User: Which surface of the target, an EthD family reductase, does this antibody Fv cover?
Target: MIRITGTYVWREGARFDHETYEREHMALTRELLTPLGLTRLEAERFLHPKGPRAGEPVAATNAYFASLEQAQAALAQAGAQLAAHVAQYTDLQPQLRLSQLTSIA
Starting design: VH: QVQLVQSGAEVKKPGSSVKVSCKASGGIFRKFIIHWVRQAPGQGLEWMGEILIMYDETDYNQRFKGRVTITADESTSTAYMELSSLRSEDTAVYYCARRDYYSFFRPLDIWGQGTLVTVSS VL: DIVMTQTPLSLSVTPGQPASISCRSSQSLENGGGINSLHWYLQKPGQSPQLLIYESFMQYSGVPDRFSGSGSGTDFTLKISRVEAEDVGVYYCMQSLTSPWTFGQGTKLEIK

The predicted pose of the binder on its target:
């Protein structure tokens, strides 16, 4: 199983609209990636009781695929359209990462 | 749709400075990262630096050691590269190129037409 | 600085024949498993560089299907399945993983 993770890291003076991200961006992500082999989608909101400090993560998207080929094709086909929507909820750029997951339990 | 148009060719004397402009049309200039790349006659490409326009943040190739200054003017959608203490070795075509700040990937996808700067006595 | 080494430095190709250009980096260009910050450009005579392939294998919009990229880590390849006259120029690889961004020396492609 392959996971694409996009992490938003806080910087001083940034804006992040969690409601728009979780509702609108996640809906768009599901719509674009489902025909490309998406098997699971998660939005993380990192908890900061006193507000985030610069360098701390504030949100992350986790998208799951059966194979590396499907994950790479999803980035190539949908990546530009997904990236264009980011400005609607934040002025942070996500840091992308791919990982292979091994089920332990 | 995004286009980068650069200022015209210049002839400069050693020890002087040159300031090349790069005007963007299309897209949202504030979202751009403008890079500068030069090419000496018959030679390869050399990265000089970048400006992240949204935050007015620069990063320079240390090879130039403070001779290069990159700036941007959001009101005119124009980026600038100034190279000081010119030498004959600085004779080159100077390109601006951009990437979008929000892009997940980091290629330089749009390039200006280039500006020839000739440094001669 | 990451050193980018291209081979060959020049190619002479009969129209319709394949061509292959190698790019090697002095350290891995992998960013987060499966993302390689390696791009290919073509500079046609008298023109600005133009993007062909990004992230090792992704075709840029409008680039003909005869251009393909592959590789990961430190070894990357650009292939042209059937060379056409319009493919003449100098091909460069570029890394965008770490500052300063660096290019290969270039590979000049000519028609035989």
């Amino acid at each position: 199983m392959i996971r694409i993770t996009g992490t938003y890291v806080w910087r001083e003076g940034a804006r992040f609209d969690h409601e728009t991200y979780e509702r609108e961006h996640m809906a768009l992500t599901r719509e674009l990636l489902t025909p490309l082999g998406l098997t699971r989608l998660e939005a993380e909101r990192f908890l900061h009781p006193k507000g985030p400090r610069a360098g701390e993560p504030v949100a992350a998207t986790n998208a799951y695929f059966a194979s590396l080929e499907q994950a790479q094709a999803a980035l190539a086909q949908a990546g530009a359209q997904l990236a264009a929507h980011v400005a609607q909820y934040t002025d942070l750029q996500p840091q992308l990462r791919l990982s292979q997951l091994t089920s332990i339990a | 749709q995004v286009q980068l148009v650069q200022s015209g060719a210049e002839v400069k004397k050693p020890g002087s400075s040159v300031k090349v402009s790069c005007k963007a049309s299309g897209g949202i200039f504030r979202k751009f990262i403008i890079h500068w790349v030069r090419q000496a006659p018959g030679q390869g490409l050399e990265w000089m630096g970048e400006i992240l326009i949204m935050y007015d943040e620069t990063d320079y190739n240390q090879r130039f050691k403070g001779r290069v200054t990159i700036t941007a003017d959001e009101s005119t959608s124009t980026a600038y590269m100034e190279l000081s203490s010119l030498r004959s070795e600085d004779t080159a075509v100077y390109y601006c190129a951009r990437r979008d700040y929000y892009s997940f990937f980091r290629p330089l996808d749009i390039w200006g037409q280039g500006t020839l700067v000739t440094v001669s006595s | 600085d990451i050193v980018m080494t291209q081979t060959p430095l020049s190619l002479s190709v009969t129209p319709g024949q394949p061509a292959s250009i190698s790019c090697r980096s002095s350290q891995s260009l992998e960013n987060g498993g499966g993302i390689n910050s390696l791009h290919w450009y073509l500079q046609k005579p008298g023109q600005s560089p133009q993007l062909l392939i990004y992230e090792s294998f992704m075709q840029y919009s409008g680039v003909p299907d005869r251009f393909s990229g592959s590789g990961s880590g430190t070894d990357f390849t650009l292939k042209i399945s059937r060379v056409e006259a319009e493919d003449v120029g100098v091909y460069y690889c570029m890394q965008s993983l770490t500052s300063p961004w660096t290019f290969g020396q270039g590979t000049k492609l000519e028609i035989k």

Reply: It covers a helical stretch from Gln72 to Ala87, the loop from Thr90 to Pro94, the strand from Leu96 to Leu98, and nearby Arg11. Target residues have no prefix, while H: and L: mark the binder's heavy and light chains, each numbered sequentially.

In CDR-H3, H:Phe104 lies between helix and strand, with H:Tyr101 and H:Tyr102 along the loop. CDR-H2 reaches Arg11, CDR-L1 meets the strand, and CDR-L2 rests on the helical stretch. Every structure and effect described here comes from computational prediction, not measurement. Each step is compared with the best design so far, the incumbent.

User: True or false: L:I35F would boost the binder's affinity for the target.

Reply: True, predicted affinity goes up, and the edit is kept. In CDR-L1, L:Ile35 touches Leu96 and Leu98. Phenylalanine retains both and also reaches Leu75 and Arg97, although H:Phe105 loses its contact with Leu75. The larger ring probably spans the hydrophobic surface between strand and helix more fully.

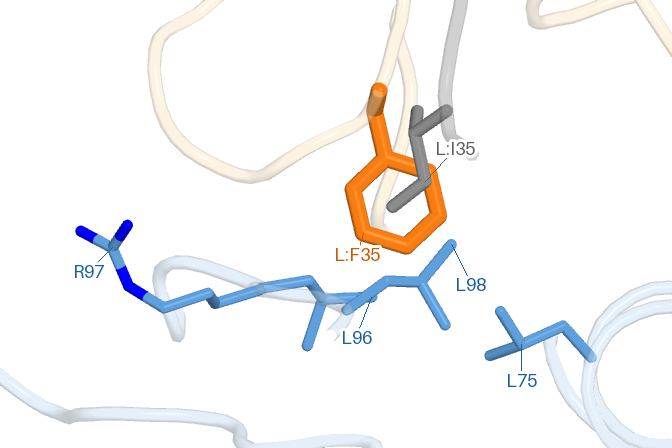
L:I35F beside Leu75, Leu96, Arg97 and Leu98, with the old side chain gray, the new one orange and target residues blue. Each close-up shows one of several predicted models, with close polar atoms joined by dashes; some don't hold up in repeat predictions, and the text doesn't count them.

User: Tell me whether L:F57Q leaves binding better or worse than the incumbent's.

Reply: Far worse, by prediction, so L:Phe57 stays. Its ring in CDR-L2 rests against Gln72. With glutamine, the binder cannot be placed reliably on the target, so there are no trustworthy new contacts to explain the size of the drop.

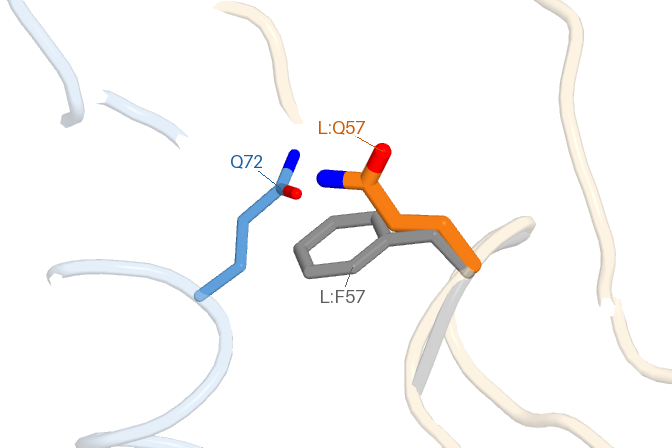
L:F57Q near Gln72, with the variant laid onto the earlier design's pose.

User: Can you tell me whether L:G32E damages the interface?

Reply: No, it is predicted to benefit binding, and it joins the incumbent. The backbone of L:Gly32 hydrogen-bonds to Arg97, whereas the glutamate only grazes that residue. A negative charge near arginine may be favorable, but no salt bridge appears, and the contacts do not explain the gain.

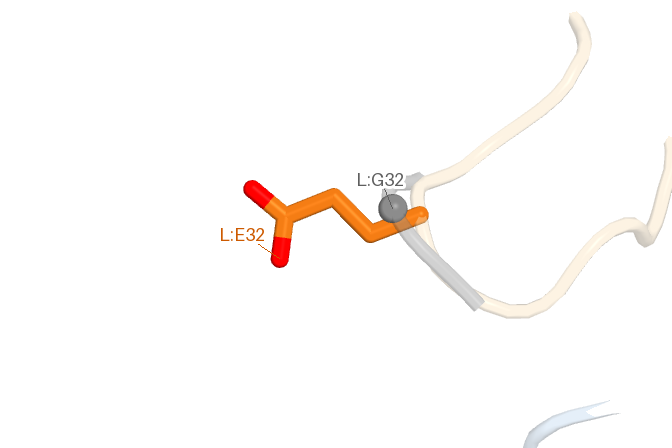
L:G32E, with no target residue close enough to be drawn.

User: True or false: H:R99Q would raise affinity.

Reply: False; predicted affinity falls steeply, and the edit is dropped. H:Arg99 in CDR-H3 has no consistent contact with the target, yet the glutamine variant has no dependable binding pose. The arginine may support the loop's shape from within the antibody, though that is an inference.

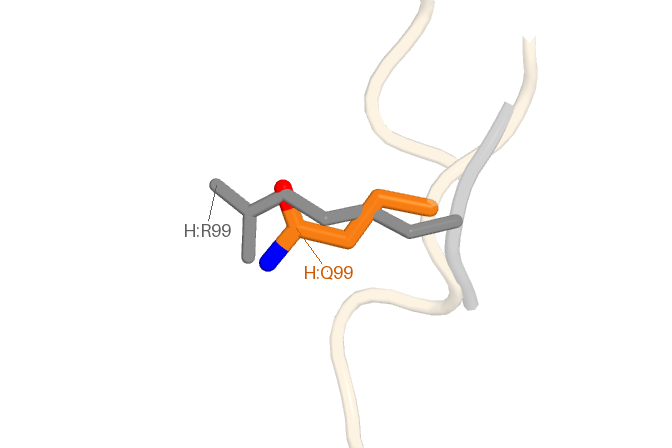
H:R99Q laid onto the earlier design's pose, with no target residue near enough to draw.

User: Does H:S103T leave binding better or worse?

Reply: Worse in the prediction, so serine stays. Either residue hydrogen-bonds to Gln93 through its backbone, but with threonine, nearby H:Tyr101 stops packing against Asp91 and Leu92. The added methyl group may nudge CDR-H3, although those lost contacts need not be the cause of the decline.

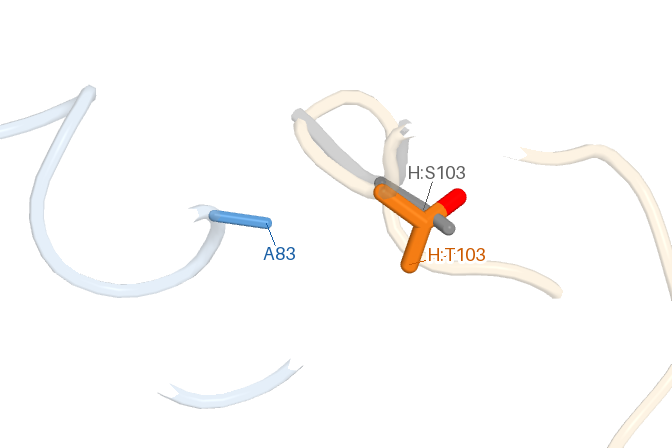
H:S103T beside the target's Ala83.

User: Would H:Y101F together with L:G33Y damage the interface?

Reply: Yes, binding is expected to suffer badly, and neither edit is kept. H:Tyr101 hydrogen-bonds to the backbone of Asp91 and Gln93, while L:Gly33 shares a backbone-to-backbone hydrogen bond with Leu98. The variant yields no reliable pose. Phenylalanine removes a hydrogen-bonding hydroxyl, and tyrosine adds bulk where the backbones meet, but this step cannot separate their effects.

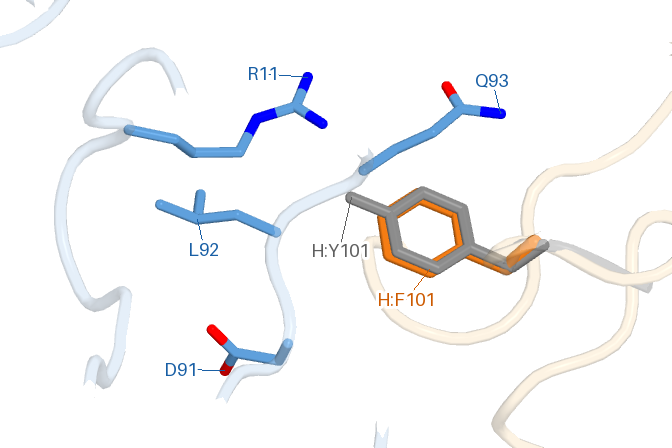
H:Y101F laid onto the earlier design's pose, near Arg11, Asp91, Leu92 and Gln93.

User: True or false: H:K31H with L:T98Q would boost affinity.

Reply: True, computed affinity rises, and both edits carry forward. Histidine, like the lysine it replaces in CDR-H1, only brushes Ala87. Neither L:Thr98 nor L:Gln98 in CDR-L3 has a lasting target contact. H:Tyr101 loses its packing against Asp91 and Leu92 here too, so that packing seems dispensable. The contacts leave the gain unexplained, and neither edit can be credited alone.

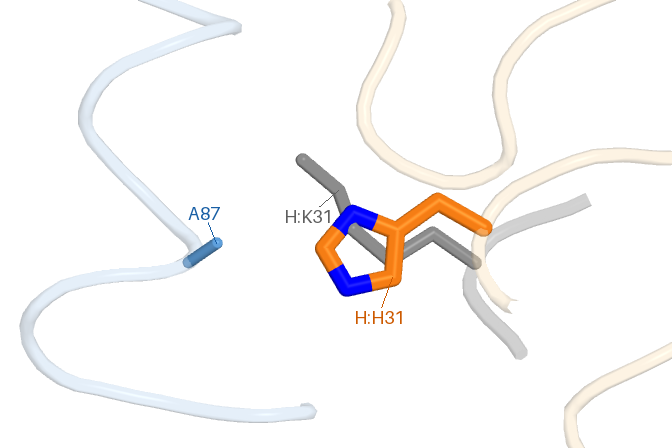
H:K31H next to the target's Ala87.

User: Tell me whether L:G33V makes binding better or worse.

Reply: Much worse, as modelled, so glycine stays. Valine gives up the backbone hydrogen bond with Leu98, instead touching Leu75, Leu96, Arg97 and Leu98 and bonding to Gln72 through its own backbone. L:Phe35 leaves Leu96 and Arg97 and picks up Gln72, while L:Glu32 loses the backbone bond to Arg97 that it makes in the incumbent.

H:Met54 gains contact with Asp91 and H:Tyr101 a bond to the Gln93 backbone, but these do not compensate. The side chain appears to push CDR-L1 out of alignment with the strand.

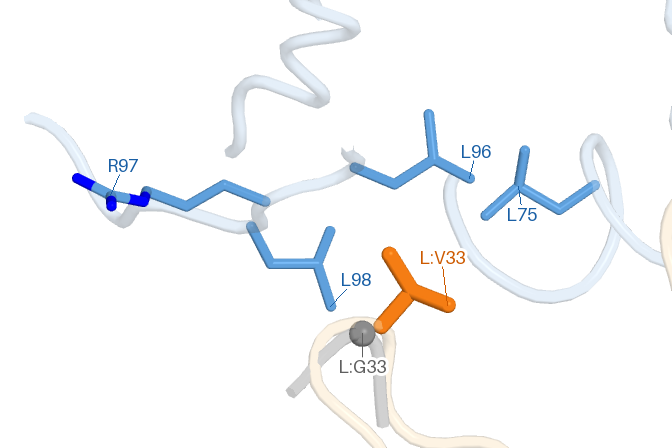
L:G33V near Leu75, Leu96, Arg97 and Leu98, with the old binder laid onto the new pose.

User: Can you say whether H:P107F harms the interface?

Reply: No, it is expected to help binding, and this variant becomes the incumbent. Neither proline nor phenylalanine at this CDR-H3 position keeps in contact with the target, so direct contacts offer no explanation. Replacing proline may relax the backbone, or the ring may improve packing inside the antibody.

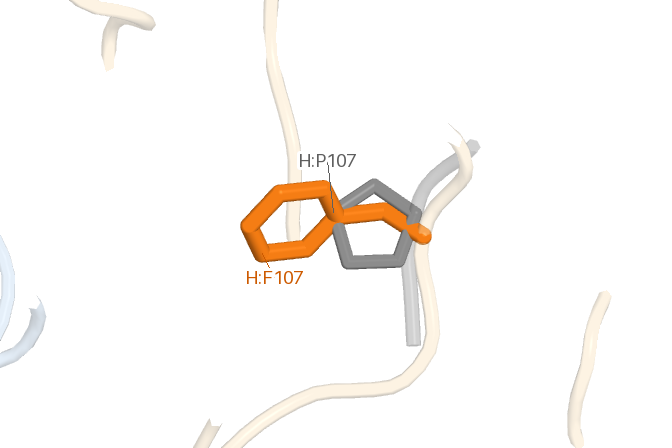
H:P107F, with no target residue within drawing range.

User: True or false: L:F57T would increase affinity.

Reply: False; predicted affinity stays about level, and the incumbent keeps phenylalanine. The ring lies against Gln72, which threonine hardly reaches. That contact therefore seems to contribute little, and the earlier result with glutamine cannot be put down simply to losing an aromatic ring.

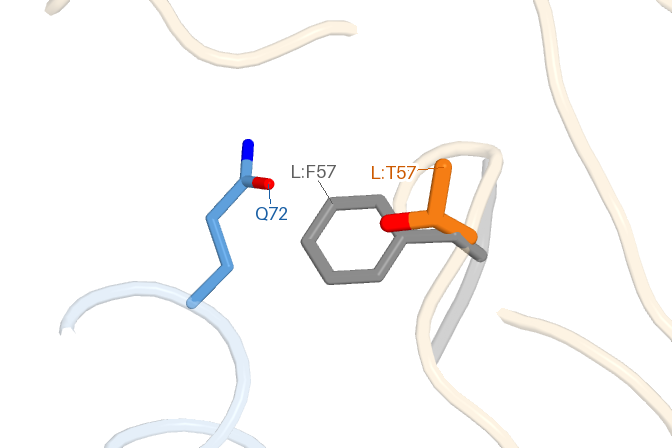
L:F57T beside the target's Gln72.

User: Is binding better or worse with H:Y55D and L:F35L together?

Reply: Worse, according to the prediction, and both are discarded. H:Tyr55 in CDR-H2 leans on Arg11 and hydrogen-bonds to the Asp91 backbone. Aspartate holds no stable contact, despite a charge that could attract arginine. Meanwhile, L:Leu35 retains Leu98 but lets go of Leu75, Leu96 and Arg97. Both smaller residues probably lack the reach of the rings, though their shares of the loss are unknown.

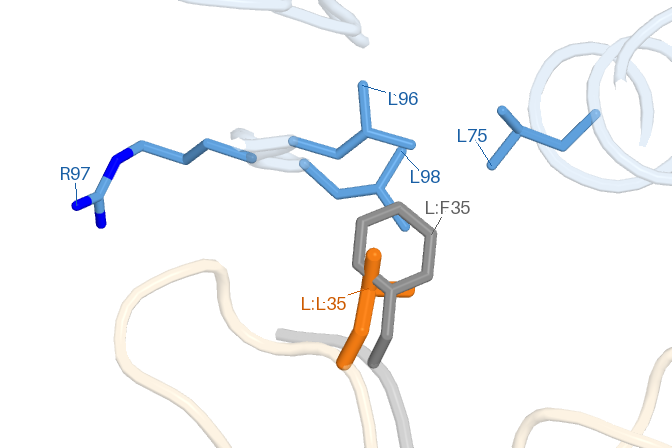
L:F35L with the target's Leu75, Leu96, Arg97 and Leu98.

User: Would you be able to tell me whether H:F104V damages the interface?

Reply: Yes, modelled binding suffers greatly, so phenylalanine remains. Its ring fits between Gly79, Leu82 and Ala83 on the helical side and Pro94 and Leu96 opposite. Valine keeps only Pro94 and Leu96. It is still hydrophobic, but apparently too short to fill this groove and engage the helix.

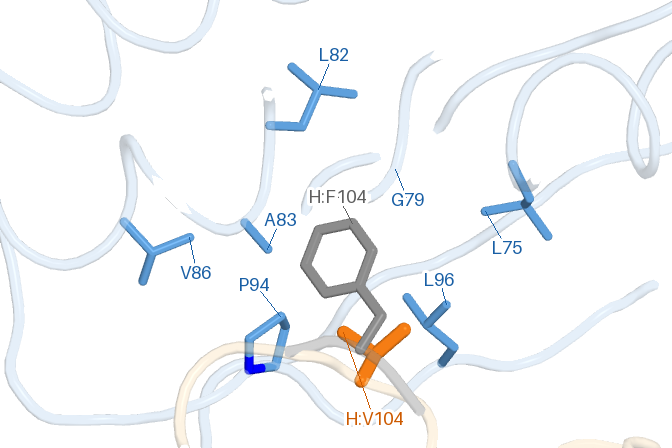
H:F104V among Leu75, Gly79, Leu82, Ala83, Val86, Pro94 and Leu96.

User: True or false: L:G33N would strengthen binding.

Reply: False; computed affinity drops sharply, and the incumbent stands. Asparagine contacts Leu96 and Arg97, hydrogen-bonding to Arg97 and the Leu96 backbone. However, the glycine's backbone bond with Leu98 disappears, as does the bond from L:Glu32 to Arg97. Polar asparagine and nonpolar valine both break these bonds, suggesting that the close backbone approach leaves little room for a side chain.

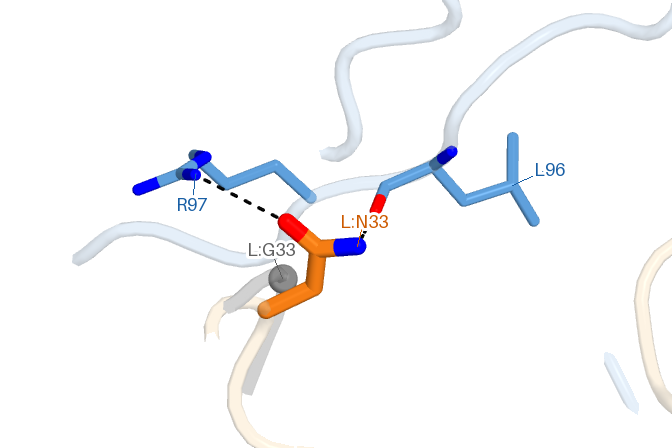
L:G33N alongside Leu96 and Arg97.

User: Tell me whether L:G34L binds better or worse than the incumbent.

Reply: Worse, by prediction, so it is set aside. L:Gly34 only skims Leu98, and leucine does no more. The contacts do not account for the loss, but glycine can adopt backbone angles that strain other residues, and this part of CDR-L1 may depend on that freedom.

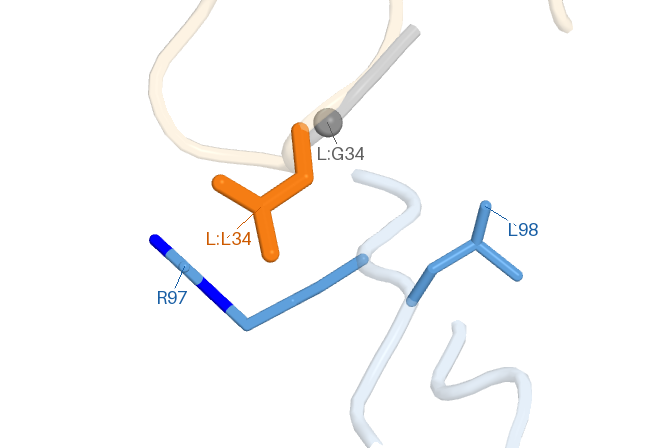
L:G34L close to Arg97 and Leu98.

User: Does L:G34V damage the interface?

Reply: Yes, predicted binding suffers severely, and glycine is retained. Valine turns glycine's glancing touch on Leu98 into real packing, but neighboring L:Phe35 loses Leu96 and Arg97. Valine branches next to the backbone and restricts it more than leucine does, which fits the idea that this loop needs a shape most accessible to glycine.

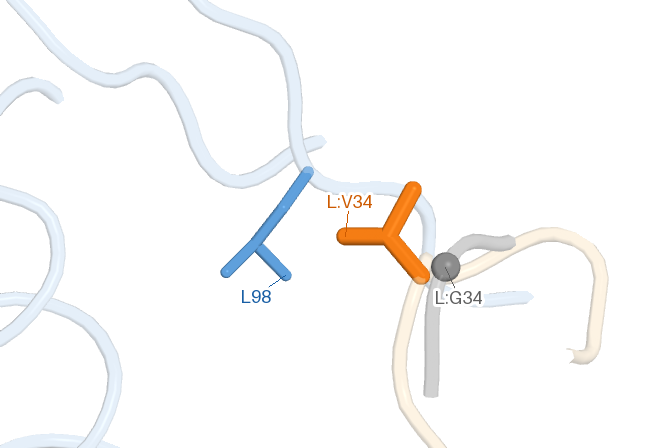
L:G34V next to the target's Leu98.

User: True or false: H:Y101R would boost affinity.

Reply: False; expected affinity is about unchanged, so tyrosine stays. Arginine reproduces its hydrogen bond to the Asp91 backbone, its packing against Gln93 and the bond from its own backbone to Gln93, although H:Tyr55 loses its bond to Asp91. A long side chain ending in a hydrogen-bond donor seems sufficient here, aromatic or not.

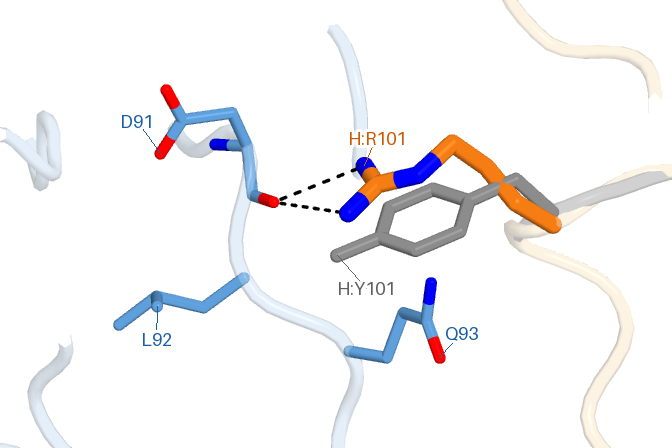
H:Y101R beside Asp91, Leu92 and Gln93.

User: Does H:M54T leave binding better or worse?

Reply: Neither; predicted binding looks about equal, and methionine remains. Neither residue at this CDR-H2 position makes a persistent target contact, which probably explains why a smaller, more polar side chain is tolerated.

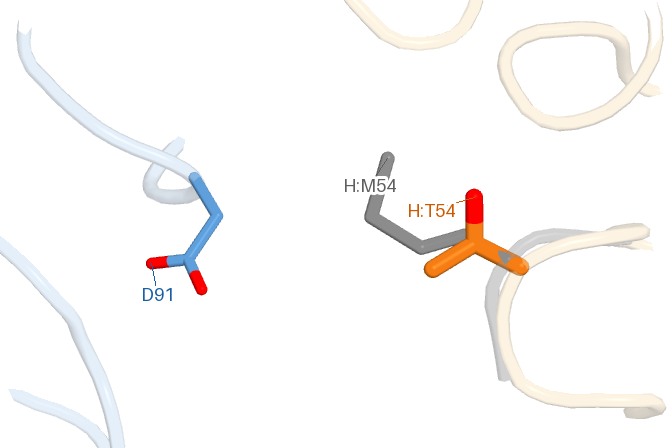
H:M54T near the target's Asp91.

User: Can you tell me whether L:E32D harms the interface?

Reply: No, binding is predicted to hold, though without a gain the incumbent keeps glutamate. Both residues hydrogen-bond to Arg97 through their backbone. Shortening the side chain preserves that bond and the negative charge, so presumably little changes for the target.

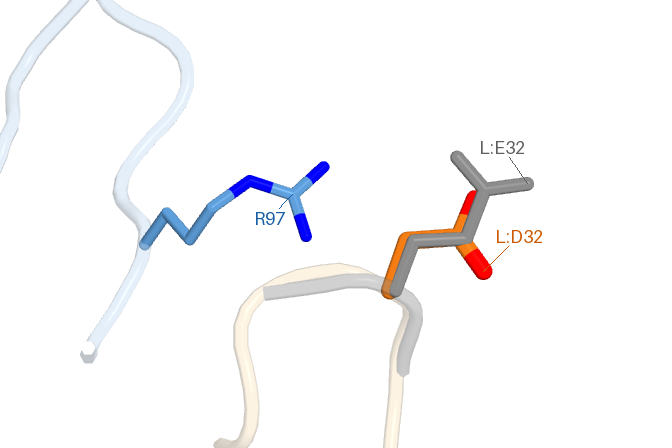
L:E32D with the target's Arg97.

User: Which design ranks highest overall, and what does this target want from a binder?

Reply: The top design carries L:I35F, L:G32E, H:K31H, L:T98Q and H:P107F. It is predicted to bind far better than the start, and its interface is modelled with confidence.
Final design: VH: QVQLVQSGAEVKKPGSSVKVSCKASGGIFRHFIIHWVRQAPGQGLEWMGEILIMYDETDYNQRFKGRVTITADESTSTAYMELSSLRSEDTAVYYCARRDYYSFFRFLDIWGQGTLVTVSS VL: DIVMTQTPLSLSVTPGQPASISCRSSQSLENEGGFNSLHWYLQKPGQSPQLLIYESFMQYSGVPDRFSGSGSGTDFTLKISRVEAEDVGVYYCMQSLQSPWTFGQGTKLEIK

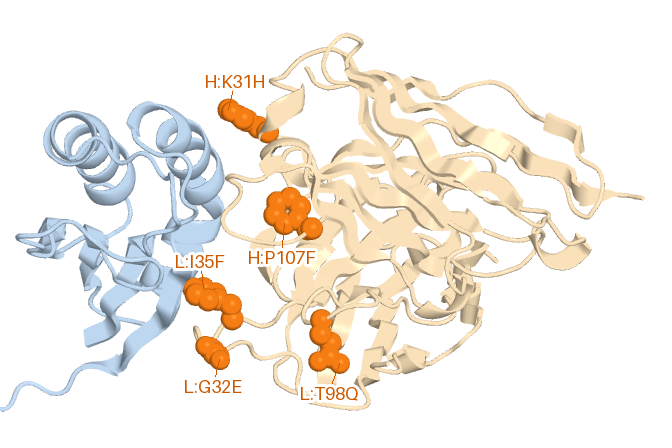
The whole final complex, with the target pale blue, the binder pale orange and side chains that differ from the start as orange spheres.

The predictions favor large aromatic side chains on the hydrophobic surface between helix and strand: H:Phe104 in the groove by Leu82 and Pro94, and L:Phe35 bridging Leu75 and Leu96 to Leu98. Along the strand, they favor a close backbone approach, with L:Gly33 bonded to Leu98, L:Gly34 beside it, and either acidic residue at L:32 near Arg97.

At the target's loop, they favor hydrogen-bond donors that reach the backbone, with tyrosine or arginine serving at H:101. H:Tyr55 bonds to Asp91 but is changed only alongside another edit. H:Tyr102, bonded to Thr90, and the hydrophobic contacts of H:Phe105 and L:Met58 go untested. Away from direct contact, the predictions prefer H:Arg99 and H:Phe107, and tolerate threonine at H:54.

They argue against shrinking H:Phe104, adding side chains at L:Gly33 or L:Gly34, replacing H:Ser103 with threonine, and putting glutamine at H:99 or L:57, although L:57 accepts threonine. On this surface, extra contacts are not expected to help if they pull CDR-L1 out of its fit with the strand.